Researcher: The target is the Co-chaperone DjlA N-terminal domain-containing protein from Bacteroidota, possibly one domain of it.

Target sequence: MKLNKPIAGYHLLMILSAVDNQFSFKEDKVIAEFISQQFPIEINLDNEISFLAALPKSEYMEHFQKAMADFYSDSTEAERMNLIDFAVKLAKATQPITKEENIFIDELFNEWTETAI

Starting antibody, VH and VL: VH: QVQLVQSGAEVKKPGSSVKVSCKASGGTYIPRSSSWVRQAPGQGLEWMGGINYNRGTINYAQKFQGRVTITADESTSTAYMELSSLRSEDTAVYYCARLGSDLGLGGGLSYVWGQGTLVTVSS VL: AIRMTQSPSSVSASVGDRVTITCRASQGVYYGFAWYQQKPGRAPKLLISTAFILQSGVPSRFSGGGSGRGFTLTISSLQLEDFATYYCQQKFRAPATFGQGTKVEIK

Here is the predicted structure of the unmutated complex.
């Protein structure tokens, strides 16, 4: 099922938060900030939280790639770079950045730019 | 461990062409992009052009537009760069570089550079 | 093409010094930015991708910062093996241009 742009962005940030197996209040604030930017009125994300909590870690990359594609299809370049700003803030909130986070952030950025080298 | 192995050094006359190969070996991965970068003696790095496989695009630096052709043969995991109408200022080490997805356990991106190919242009 | 300007062009430093190299792009490149180390006779080695992501096997004394147009590479405590030339690169837009290089010389 295709995710709409802000929900796809939420999935991307939630996976980045989850890959290090660490809860962080700072990460919650970053994701909440993204959601409040996307939705001026509070929304119910219980279905998204339930889905992501049930997602096996072995399926994270496949789902991440799908969410990247869904976000790309409905977004401008500026909107994609804004999401990357949130992804960077999220990664820095869990210093040191883990090897797993590096892999997912590299995937995100290289998929959305013209050249990797 | 994926490695990029480039063809050997060449000595060329002005006005001729050179074609440098770059073969990926030692692993299994899906290429995402390939780029060619050169470095003249005592000088910095200069991007020449590259392929973005996901978008199916090829881009060249303006300086080389019309003289450079970058191609790839994915059946042999080999990329090529051909530079025509060679001049003495084209004397440089030519590097290939690739980004690819590792298909092994865990996945991830692999950034790899070839060893470089010296091309000397002299009369 | 997006011009990349590094500073300083060279620096002489002692082991243990903090070294900061800066790079500015002529227009915004967001996080499409990388740092490379090159030793004589060797291919460049990617140190940092996406402006701040430290590559596997790169010592933690290396760090990257910045976004948009202004970027830094910091070596928190210089070691003898860090003698090299360092290049920045933007990779947001083709052509993926490099800075002119910064030579780090160990005093």
């Amino acid at each position: 099922m295709k995710l709409n742009k802000p929900i796809a962005g939420y999935h991307l940030l939630m996976i980045l938060s989850a890959v290090d197996n660490q809860f962080s209040f700072k990460e919650d604030k970053v994701i909440a900030e993204f959601i409040s930017q996307q939705f001026p009125i509070e929304i119910n994300l219980d279905n998204e939280i339930s889905f992501l909590a049930a997602l096996p870690k072995s399926e994270y990359m496949e789902h991440f790639q799908k969410a990247m594609a869904d976000f790309y299809s409905d977004s401008t370049e500026a909107e994609r770079m804004n999401l990357i700003d949130f992804a960077v803030k999220l990664a820095k909130a869990t210093q040191p950045i883990t090897k797993e986070e590096n892999i997912f952030i590299d995937e995100l950025f290289n998929e959305w730019t013209e050249t990797a080298i | 461990q994926v490695q990029l192995v480039q063809s050997g050094a060449e000595v060329k006359k002005p006005g001729s062409s050179v074609k440098v190969s770059c073969k990926a070996s030692g692993g299994t991965y899906i290429p995402r992009s390939s780029s060619w970068v050169r470095q003249a003696p005592g000088q910095g790095l200069e991007w020449m052009g590259g392929i973005n496989y996901n978008r199916g695009t090829i881009n060249y630096a303006q300086k080389f537009q019309g003289r450079v052709t970058i191609t790839a043969d994915e059946s042999t995991s080999t990329a090529y760069m051909e530079l025509s109408s060679l001049r003495s200022e084209d004397t440089a080490v030519y590097y290939c570089a690739r980004l690819g997805s590792d298909l092994g356990l865990g996945g991830g991106l692999s950034y790899v550079w070839g060893q470089g190919t010296l091309v000397t242009v002299s009369s | 093409a997006i011009r990349m300007t590094q500073s300083p062009s060279s620096v002489s430093a002692s082991v243990g010094d903090r070294v900061t190299i800066t790079c500015r792009a002529s227009q915004g490149v967001y996080y499409g930015f990388a740092w490379y180390q090159q030793k004589p006779g060797r291919a460049p080695k990617l140190l940092i991708s996406t402006a701040f992501i430290l590559q596997s096997g790169v010592p933690s004394r290396f760090s990257g910062g910045g976004s948009g147009r202004g970027f830094t590479l910091t070596i928190s405590s210089l070691q003898l093996e860090d003698f090299a030339t360092y290049y920045c690169q933007q990779k947001f837009r083709a052509p993926a241009t490099f800075g002119q290089g910064t030579k780090v010389e160990i005093k």

Residues are numbered sequentially along each chain. All structures and binding effects discussed here are computed; none has been measured. The first step makes two VL mutations, S49Y in the framework beside CDR-L2 and K91L in CDR-L3. What happens?

Modeller: S49Y + K91L is predicted to impair binding severely, so the starting design remains the incumbent. There, S49 hydrogen-bonds to target D106, while K91 hydrogen-bonds to the backbone of target A116 and touches its side chain. With both mutations the model no longer places the antibody reliably, so there are no new contacts to read. L91 cannot make a side-chain hydrogen bond and Y49 is much bulkier than serine; either may contribute, but the step doesn't separate them.

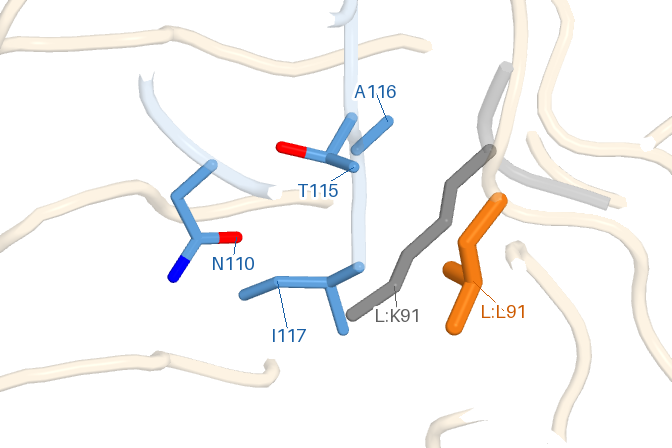
VL K91L, with the old side chain in gray, the new one in orange and target residues N110, T115, A116 and I117 in blue. The close-ups each come from a single predicted structure, whose polar contacts are dashed; the text follows the consensus of the predictions, so the two can differ.

Researcher: Next is a single VH mutation in CDR-H2, N52I. How does it compare with the incumbent?

Modeller: Predicted binding is essentially unchanged, and the incumbent stays. N52 hydrogen-bonds to the backbone of target E114; I52 loses that bond and rests against E114 instead. Nearby, VL K91 gains contact with target I117, but the backbone of VL A94 loses its hydrogen bond to E114. A plausible reading is that the new nonpolar contact roughly offsets the lost polar ones.

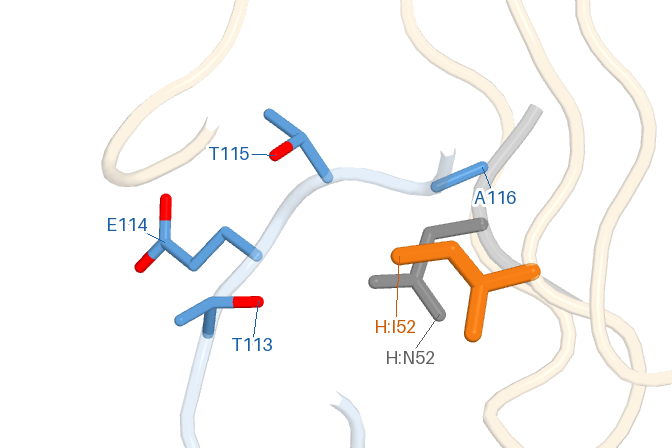
VH N52I beside target residues T113, E114, T115 and A116.

Researcher: Now two neighbors in CDR-L1 change together, VL Y30F + Y31S. What does the calculation say?

Modeller: It disfavors the pair, and the incumbent is kept. F30 still touches target M81, as Y30 does. The larger change is at Y31, whose ring lies against target I84, V88 and F109 while its hydroxyl group can reach D85. S31 keeps the hydrogen bond to D85 but loses all three nonpolar contacts. Losing that aromatic surface probably matters, though the mutations were not tested apart. New hydrogen bonds from VH R55 to Y72 and VH Y111 to D106 don't make up the difference.

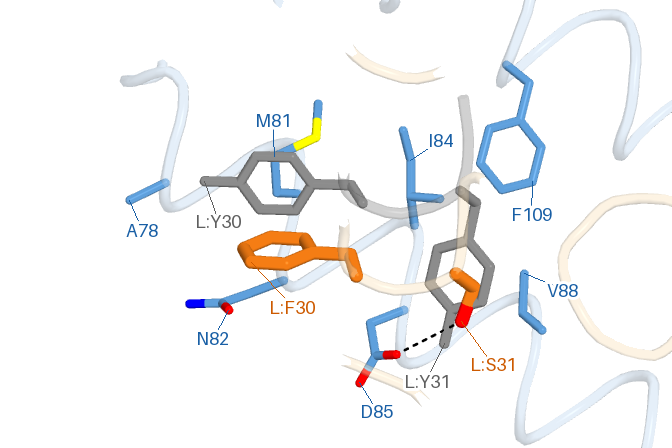
VL Y30F and Y31S beside target residues A78, M81, N82, I84, D85, V88 and F109.

Researcher: Turning to CDR-H3, what does VH L109V do?

Modeller: It makes no clear difference to predicted binding, so the incumbent is unchanged. L109 touches target D106, and V109 still does, while also meeting E107. VH Y111 gains a hydrogen bond to D106, and VL Y31 loses its contact with I84. Valine is only slightly smaller than leucine and just as nonpolar, which likely explains the modest effect.

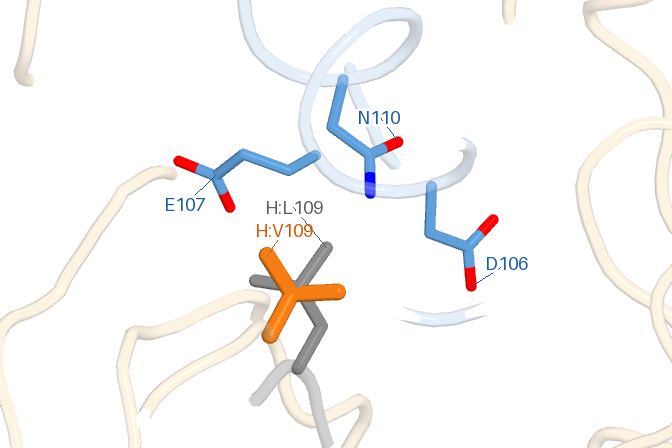
VH L109V beside target residues D106, E107 and N110.

Researcher: Back in CDR-L1, consider VL G32S. Does a small polar side chain change anything there?

Modeller: Not noticeably: the calculation puts it level with the incumbent, which stays. G32 sits at the edge of the interface, with only marginal contact to target F109. S32 remains marginal, grazing F109 and T113. Elsewhere, VH Y111 gains a hydrogen bond to D106 and VL K91 meets I117, while VL Y31 loses I84. With so little contact before or after, this position probably has little leverage.

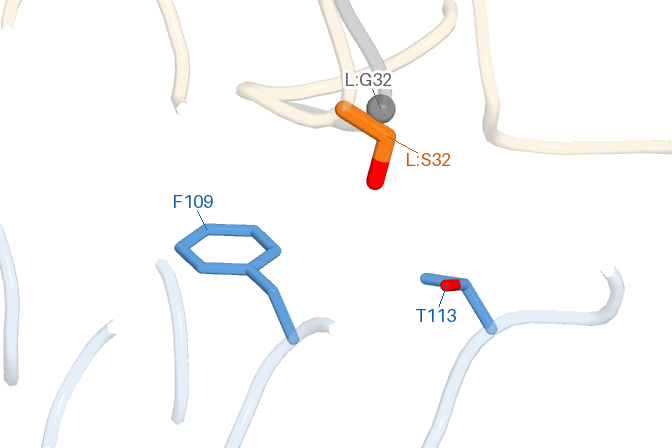
VL G32S beside target residues F109 and T113.

Researcher: In CDR-L2, the mutation is VL F52M, one large nonpolar side chain for another. What is the result?

Modeller: Predicted binding holds steady, without a gain, and the incumbent remains. F52 lies against target V88, K92 and I97, but M52 retains only V88. Two hydrogen bonds appear elsewhere, from VH R55 to Y72 and from VH Y111 to D106. Those may compensate for the smaller nonpolar contact, though the contacts alone can't prove it.

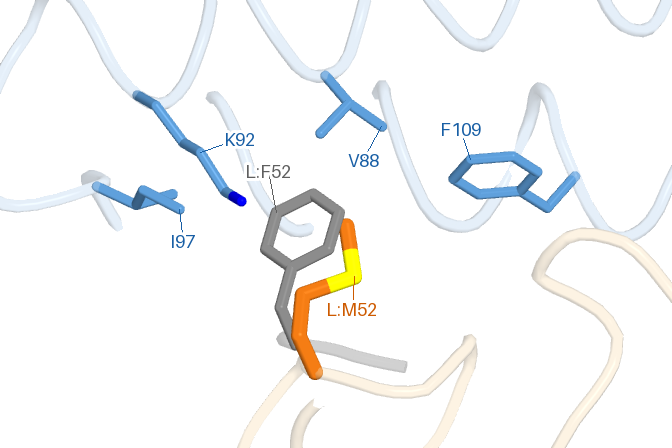
VL F52M beside target residues V88, K92, I97 and F109.

Researcher: The next step pairs VH S35R in CDR-H1 with VL A94I in CDR-L3. How does the pair fare?

Modeller: S35R + A94I matches the incumbent in the predictions and doesn't replace it. R35 does what S35 did: it hydrogen-bonds to the backbone of target I117 and touches that residue. I94 keeps A94's backbone hydrogen bond to E114 and adds side-chain contact with E114 and T115. In exchange, VH W47 loses its bond to the I117 backbone, VH A97 loses I117, and VH L99 loses A116. The larger side chains may simply trade some contacts for others; their separate effects are unknown.

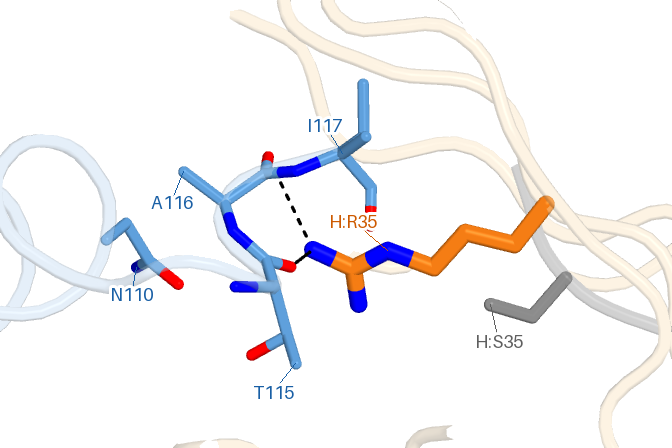
VH S35R beside target residues N110, T115, A116 and I117.

Researcher: Two VL mutations come next, Y30I in CDR-L1 and L54N in CDR-L2. Where do they leave the design?

Modeller: About where it was, so the incumbent carries on. I30 preserves the contact Y30 makes with target M81. L54 has only slight contact with N102, and N54 has none that persists. VH R55 gains a hydrogen bond to Y72, VH Y111 gains one to D106, and VL I53 meets D106. Isoleucine is nonpolar and can still suit M81, a likely reason the swap is tolerated, but the paired test doesn't isolate it.

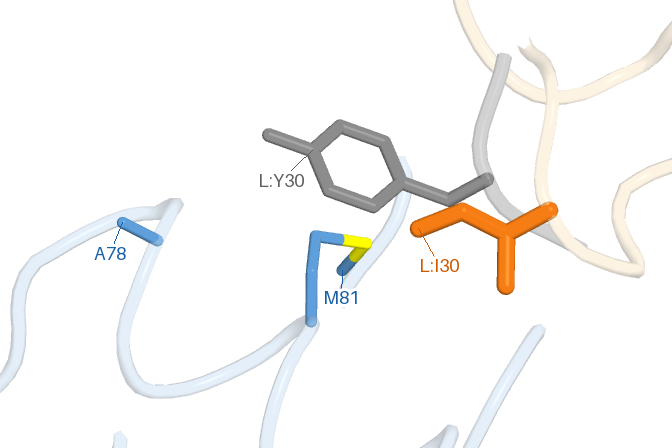
VL Y30I beside target residues A78 and M81.

Researcher: Position 91 of CDR-L3 comes up again, this time alone, as VL K91H. Does histidine work there?

Modeller: It is neither favored nor disfavored by the calculation, and the incumbent keeps its place. K91 hydrogen-bonds to the backbone of target A116 and touches that residue. H91 gains much more: hydrogen bonds to T113 and T115, and contact with T113, T115, A116 and I117. Yet VH S35 and A97 lose contact with I117, and VH W47 loses its bond to that residue's backbone. The likely lesson is that a richer local network can be paid for elsewhere.

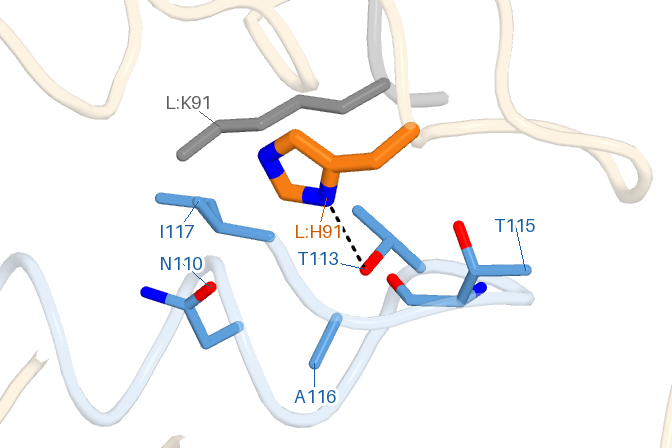
VL K91H beside target residues N110, T113, T115, A116 and I117.

Researcher: Another step in CDR-L3 combines VL K91T + A96G. What is predicted?

Modeller: The pair is predicted to improve binding, and it becomes the incumbent. T91 replaces lysine's side-chain bond with backbone-to-backbone hydrogen bonds to target T115 and A116, and it touches A116 and I117. G96 gives up A96's contact with T115, leaving only a faint one with A116. On VH, S33 now bonds to the T115 backbone, L99 meets T115 and Y111 bonds to D106, although S35, W47 and A97 lose contacts with I117. The smaller side chains may let the target's C-terminal tail settle closer, but credit belongs to the pair.

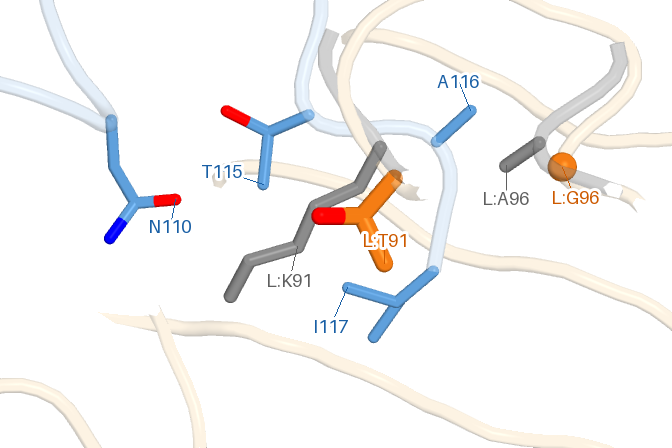
VL K91T and A96G beside target residues N110, T115, A116 and I117.

Researcher: With T91 and G96 carried forward, what does VH S33P in CDR-H1 do?

Modeller: Predicted binding is weaker, and the T91/G96 design remains the incumbent. S33 hydrogen-bonds to the backbone of target T115; P33 has no lasting contact with the target. The whole binding pose shifts, and VH R32 loses its salt bridges with E107 and E111. New bonds from VH S34 and S35 to the A116 backbone don't rescue the result. Proline's side chain has no hydrogen-bonding group, a likely part of the problem.

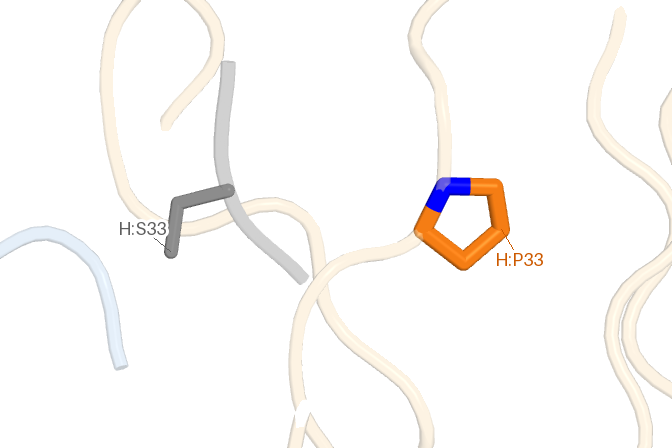
VH S33P with the old antibody laid over the new pose, where no target residue is close enough to be drawn.

Researcher: From the same incumbent, VL A94P changes CDR-L3. How does proline do here?

Modeller: A94P is favored by the calculation and joins the incumbent. A94 offers target E114 a backbone hydrogen bond. P94 gives that up, but its side chain meets E114 and A116. VH T57 and N59 gain hydrogen bonds to E114, while N52's bond moves from the E114 backbone to that of T115. VL Q89 loses its bond to the A116 backbone. Proline's larger nonpolar surface probably helps, along with the new polar contacts around E114.

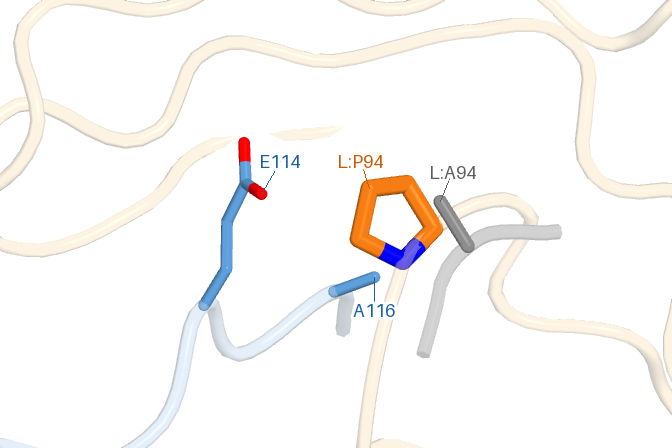
VL A94P beside target residues E114 and A116.

Researcher: Returning to CDR-L1, the mutation is VL Y30Q. What changes?

Modeller: Predicted binding is stronger, so Q30 is carried forward with T91, G96 and P94. Y30 only touches target M81. Q30 keeps that contact, adds I84 and F109, and hydrogen-bonds to D85 and the M81 backbone. Glutamine's polar end combined with its aliphatic stem likely suits this mixed patch, where a carboxylate sits among nonpolar residues.

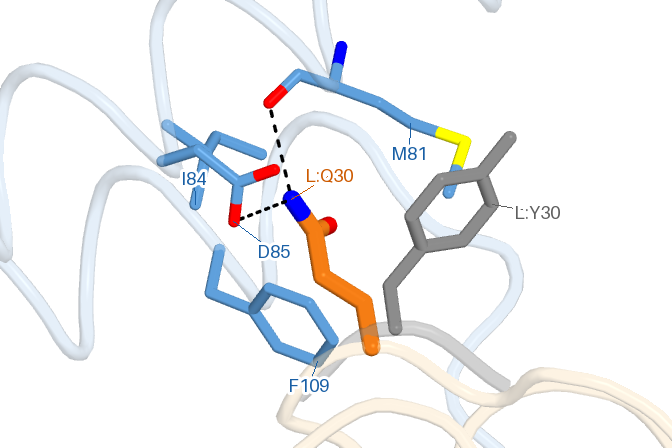
VL Y30Q beside target residues M81, I84, D85 and F109.

Researcher: Position 52 of CDR-H2 returns as VH N52K. Does a positive charge suit it?

Modeller: N52K is predicted to impair binding, and the incumbent stands. N52 touches target E114 and hydrogen-bonds to the T115 backbone. K52 instead bonds to the backbones of N110 and T113. VH S33 loses its T115 backbone bond but touches A116, while VH R55 loses its E114 contact and its bond to the W112 backbone. Lysine's length probably disrupts this shared network, and its charge forms no salt bridge in return.

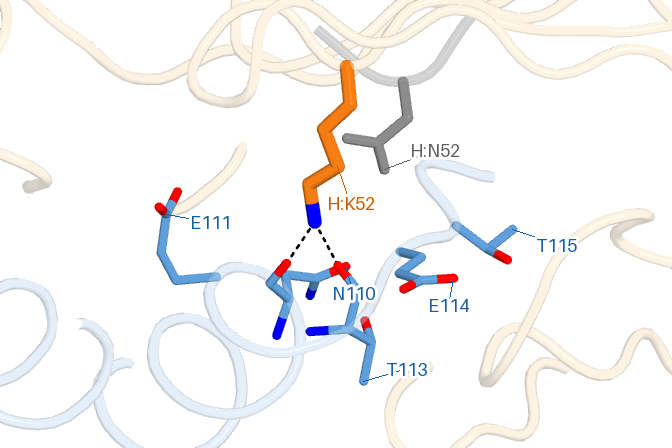
VH N52K beside target residues N110, E111, T113, E114 and T115.

Researcher: In CDR-H3, what about VH Y111R, which puts a positive charge near target D106?

Modeller: Predicted binding stays level, so Y111 remains in the incumbent. Y111 hydrogen-bonds to target D106 and N110 and touches D106 and I117. R111 forms a salt bridge with D106 and keeps I117, but loses N110. VH S33 and N52 also lose bonds to the T115 backbone, and VL Q89 loses its bond to the I117 backbone; VH S35 gains contact with I117. The opposite charges suit each other, but that gain is probably canceled by the other losses.

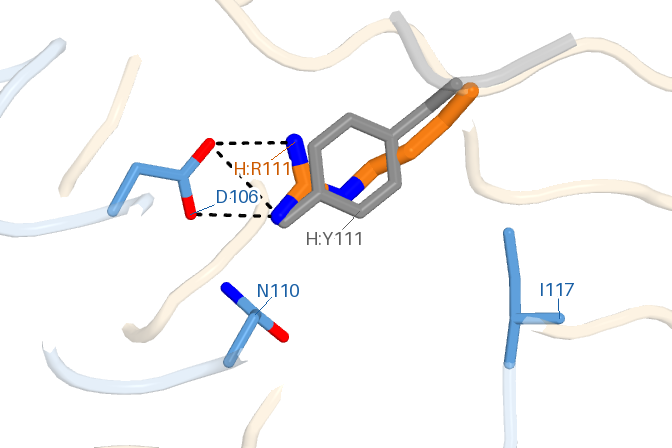
VH Y111R beside target residues D106, N110 and I117.

Researcher: A very small change follows in CDR-L2, VL T50S. Does it register?

Modeller: Yes, binding is predicted to be weaker, and the incumbent keeps T50. Both side chains hydrogen-bond to target D106, but T50 also touches F109, and S50 doesn't. VL Q30 loses its F109 contact too. Serine lacks threonine's methyl group, so lost nonpolar contact is the likeliest cause.

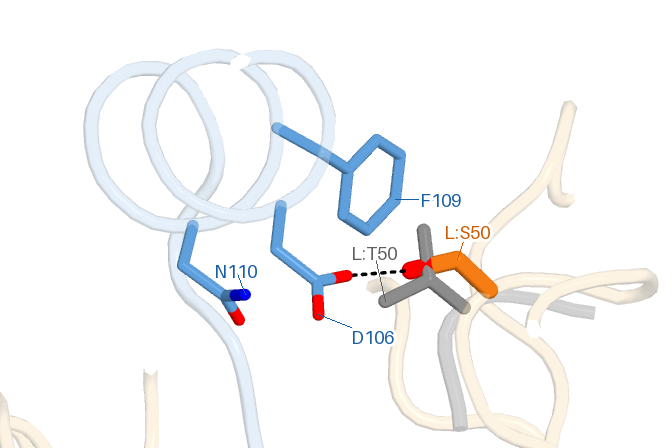
VL T50S beside target residues D106, F109 and N110.

Researcher: Also in CDR-L2, what does VL I53A do?

Modeller: It is disfavored by the calculation, leaving the incumbent as it was. I53 touches target N102 and D106, while A53 reaches only N102. VL F52 gains contact with I105, but that isn't enough. Alanine's smaller nonpolar surface probably accounts for the loss.

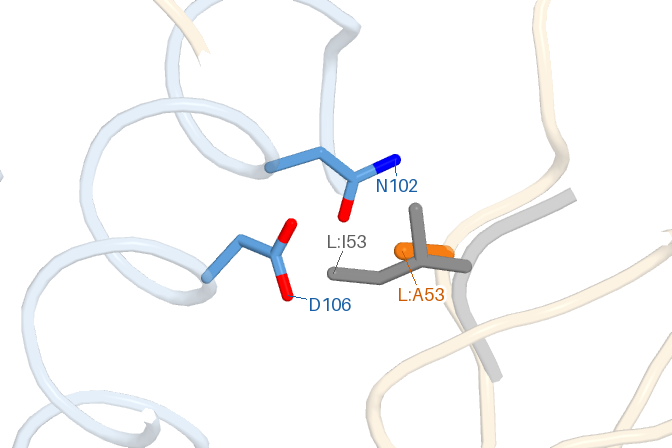
VL I53A beside target residues N102 and D106.

Researcher: Which design stands at the end, and how far is it from the start?

Modeller: The overall best is the incumbent from the Y30Q step. It carries VL Y30Q, K91T, A94P and A96G, with VH unchanged. Its predicted binding is far stronger than the starting design's, and the model places it confidently.

Final antibody, VH and VL: VH: QVQLVQSGAEVKKPGSSVKVSCKASGGTYIPRSSSWVRQAPGQGLEWMGGINYNRGTINYAQKFQGRVTITADESTSTAYMELSSLRSEDTAVYYCARLGSDLGLGGGLSYVWGQGTLVTVSS VL: AIRMTQSPSSVSASVGDRVTITCRASQGVQYGFAWYQQKPGRAPKLLISTAFILQSGVPSRFSGGGSGRGFTLTISSLQLEDFATYYCQQTFRPPGTFGQGTKVEIK

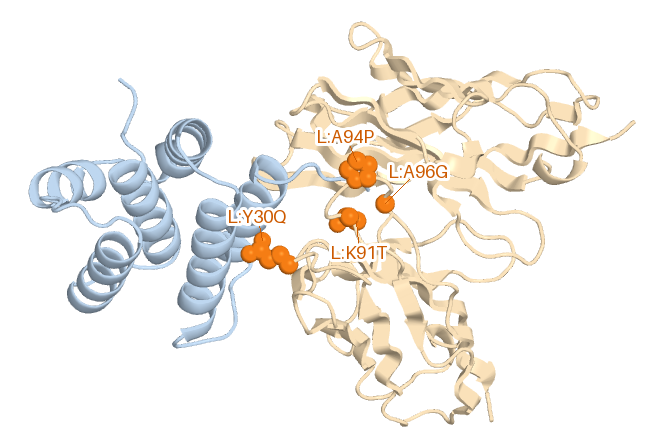
The whole final complex, with the target in pale blue, the antibody in pale orange and the side chains that differ from the start as orange spheres.

Researcher: What does this target want from a binder?

Modeller: The predictions favor a VL that fits the nonpolar helix surface and still answers its acidic residues. At position 30, glutamine does both, reaching M81, I84, F109 and D85. Y31 supplies aromatic contact beside it; serine there came with weaker predicted binding, though only alongside Y30F. In CDR-L2, T50 and I53 are worth keeping, since trimming either one alone is disfavored. F52 tolerates methionine.

In CDR-L3, the tail from E114 to I117 favors compact side chains: T91 with G96, tested only as a pair, and P94. Histidine at 91 is merely neutral, and leucine there was tried only with S49Y, in the step that failed badly.

On VH, the predictions favor small polar residues at S33 and N52, near the T115 backbone. Proline at 33 is disfavored, as is lysine at 52, while isoleucine at 52 is neutral. R32 pairs with E107 and E111, and VL R93 with E77, so positive charge has a place. But the acidic surface doesn't reward it everywhere: N52K weakens predicted binding, and Y111R brings no gain. What to avoid, then, is trimming snug nonpolar contacts, or adding bulk or charge that disturbs neighboring bonds.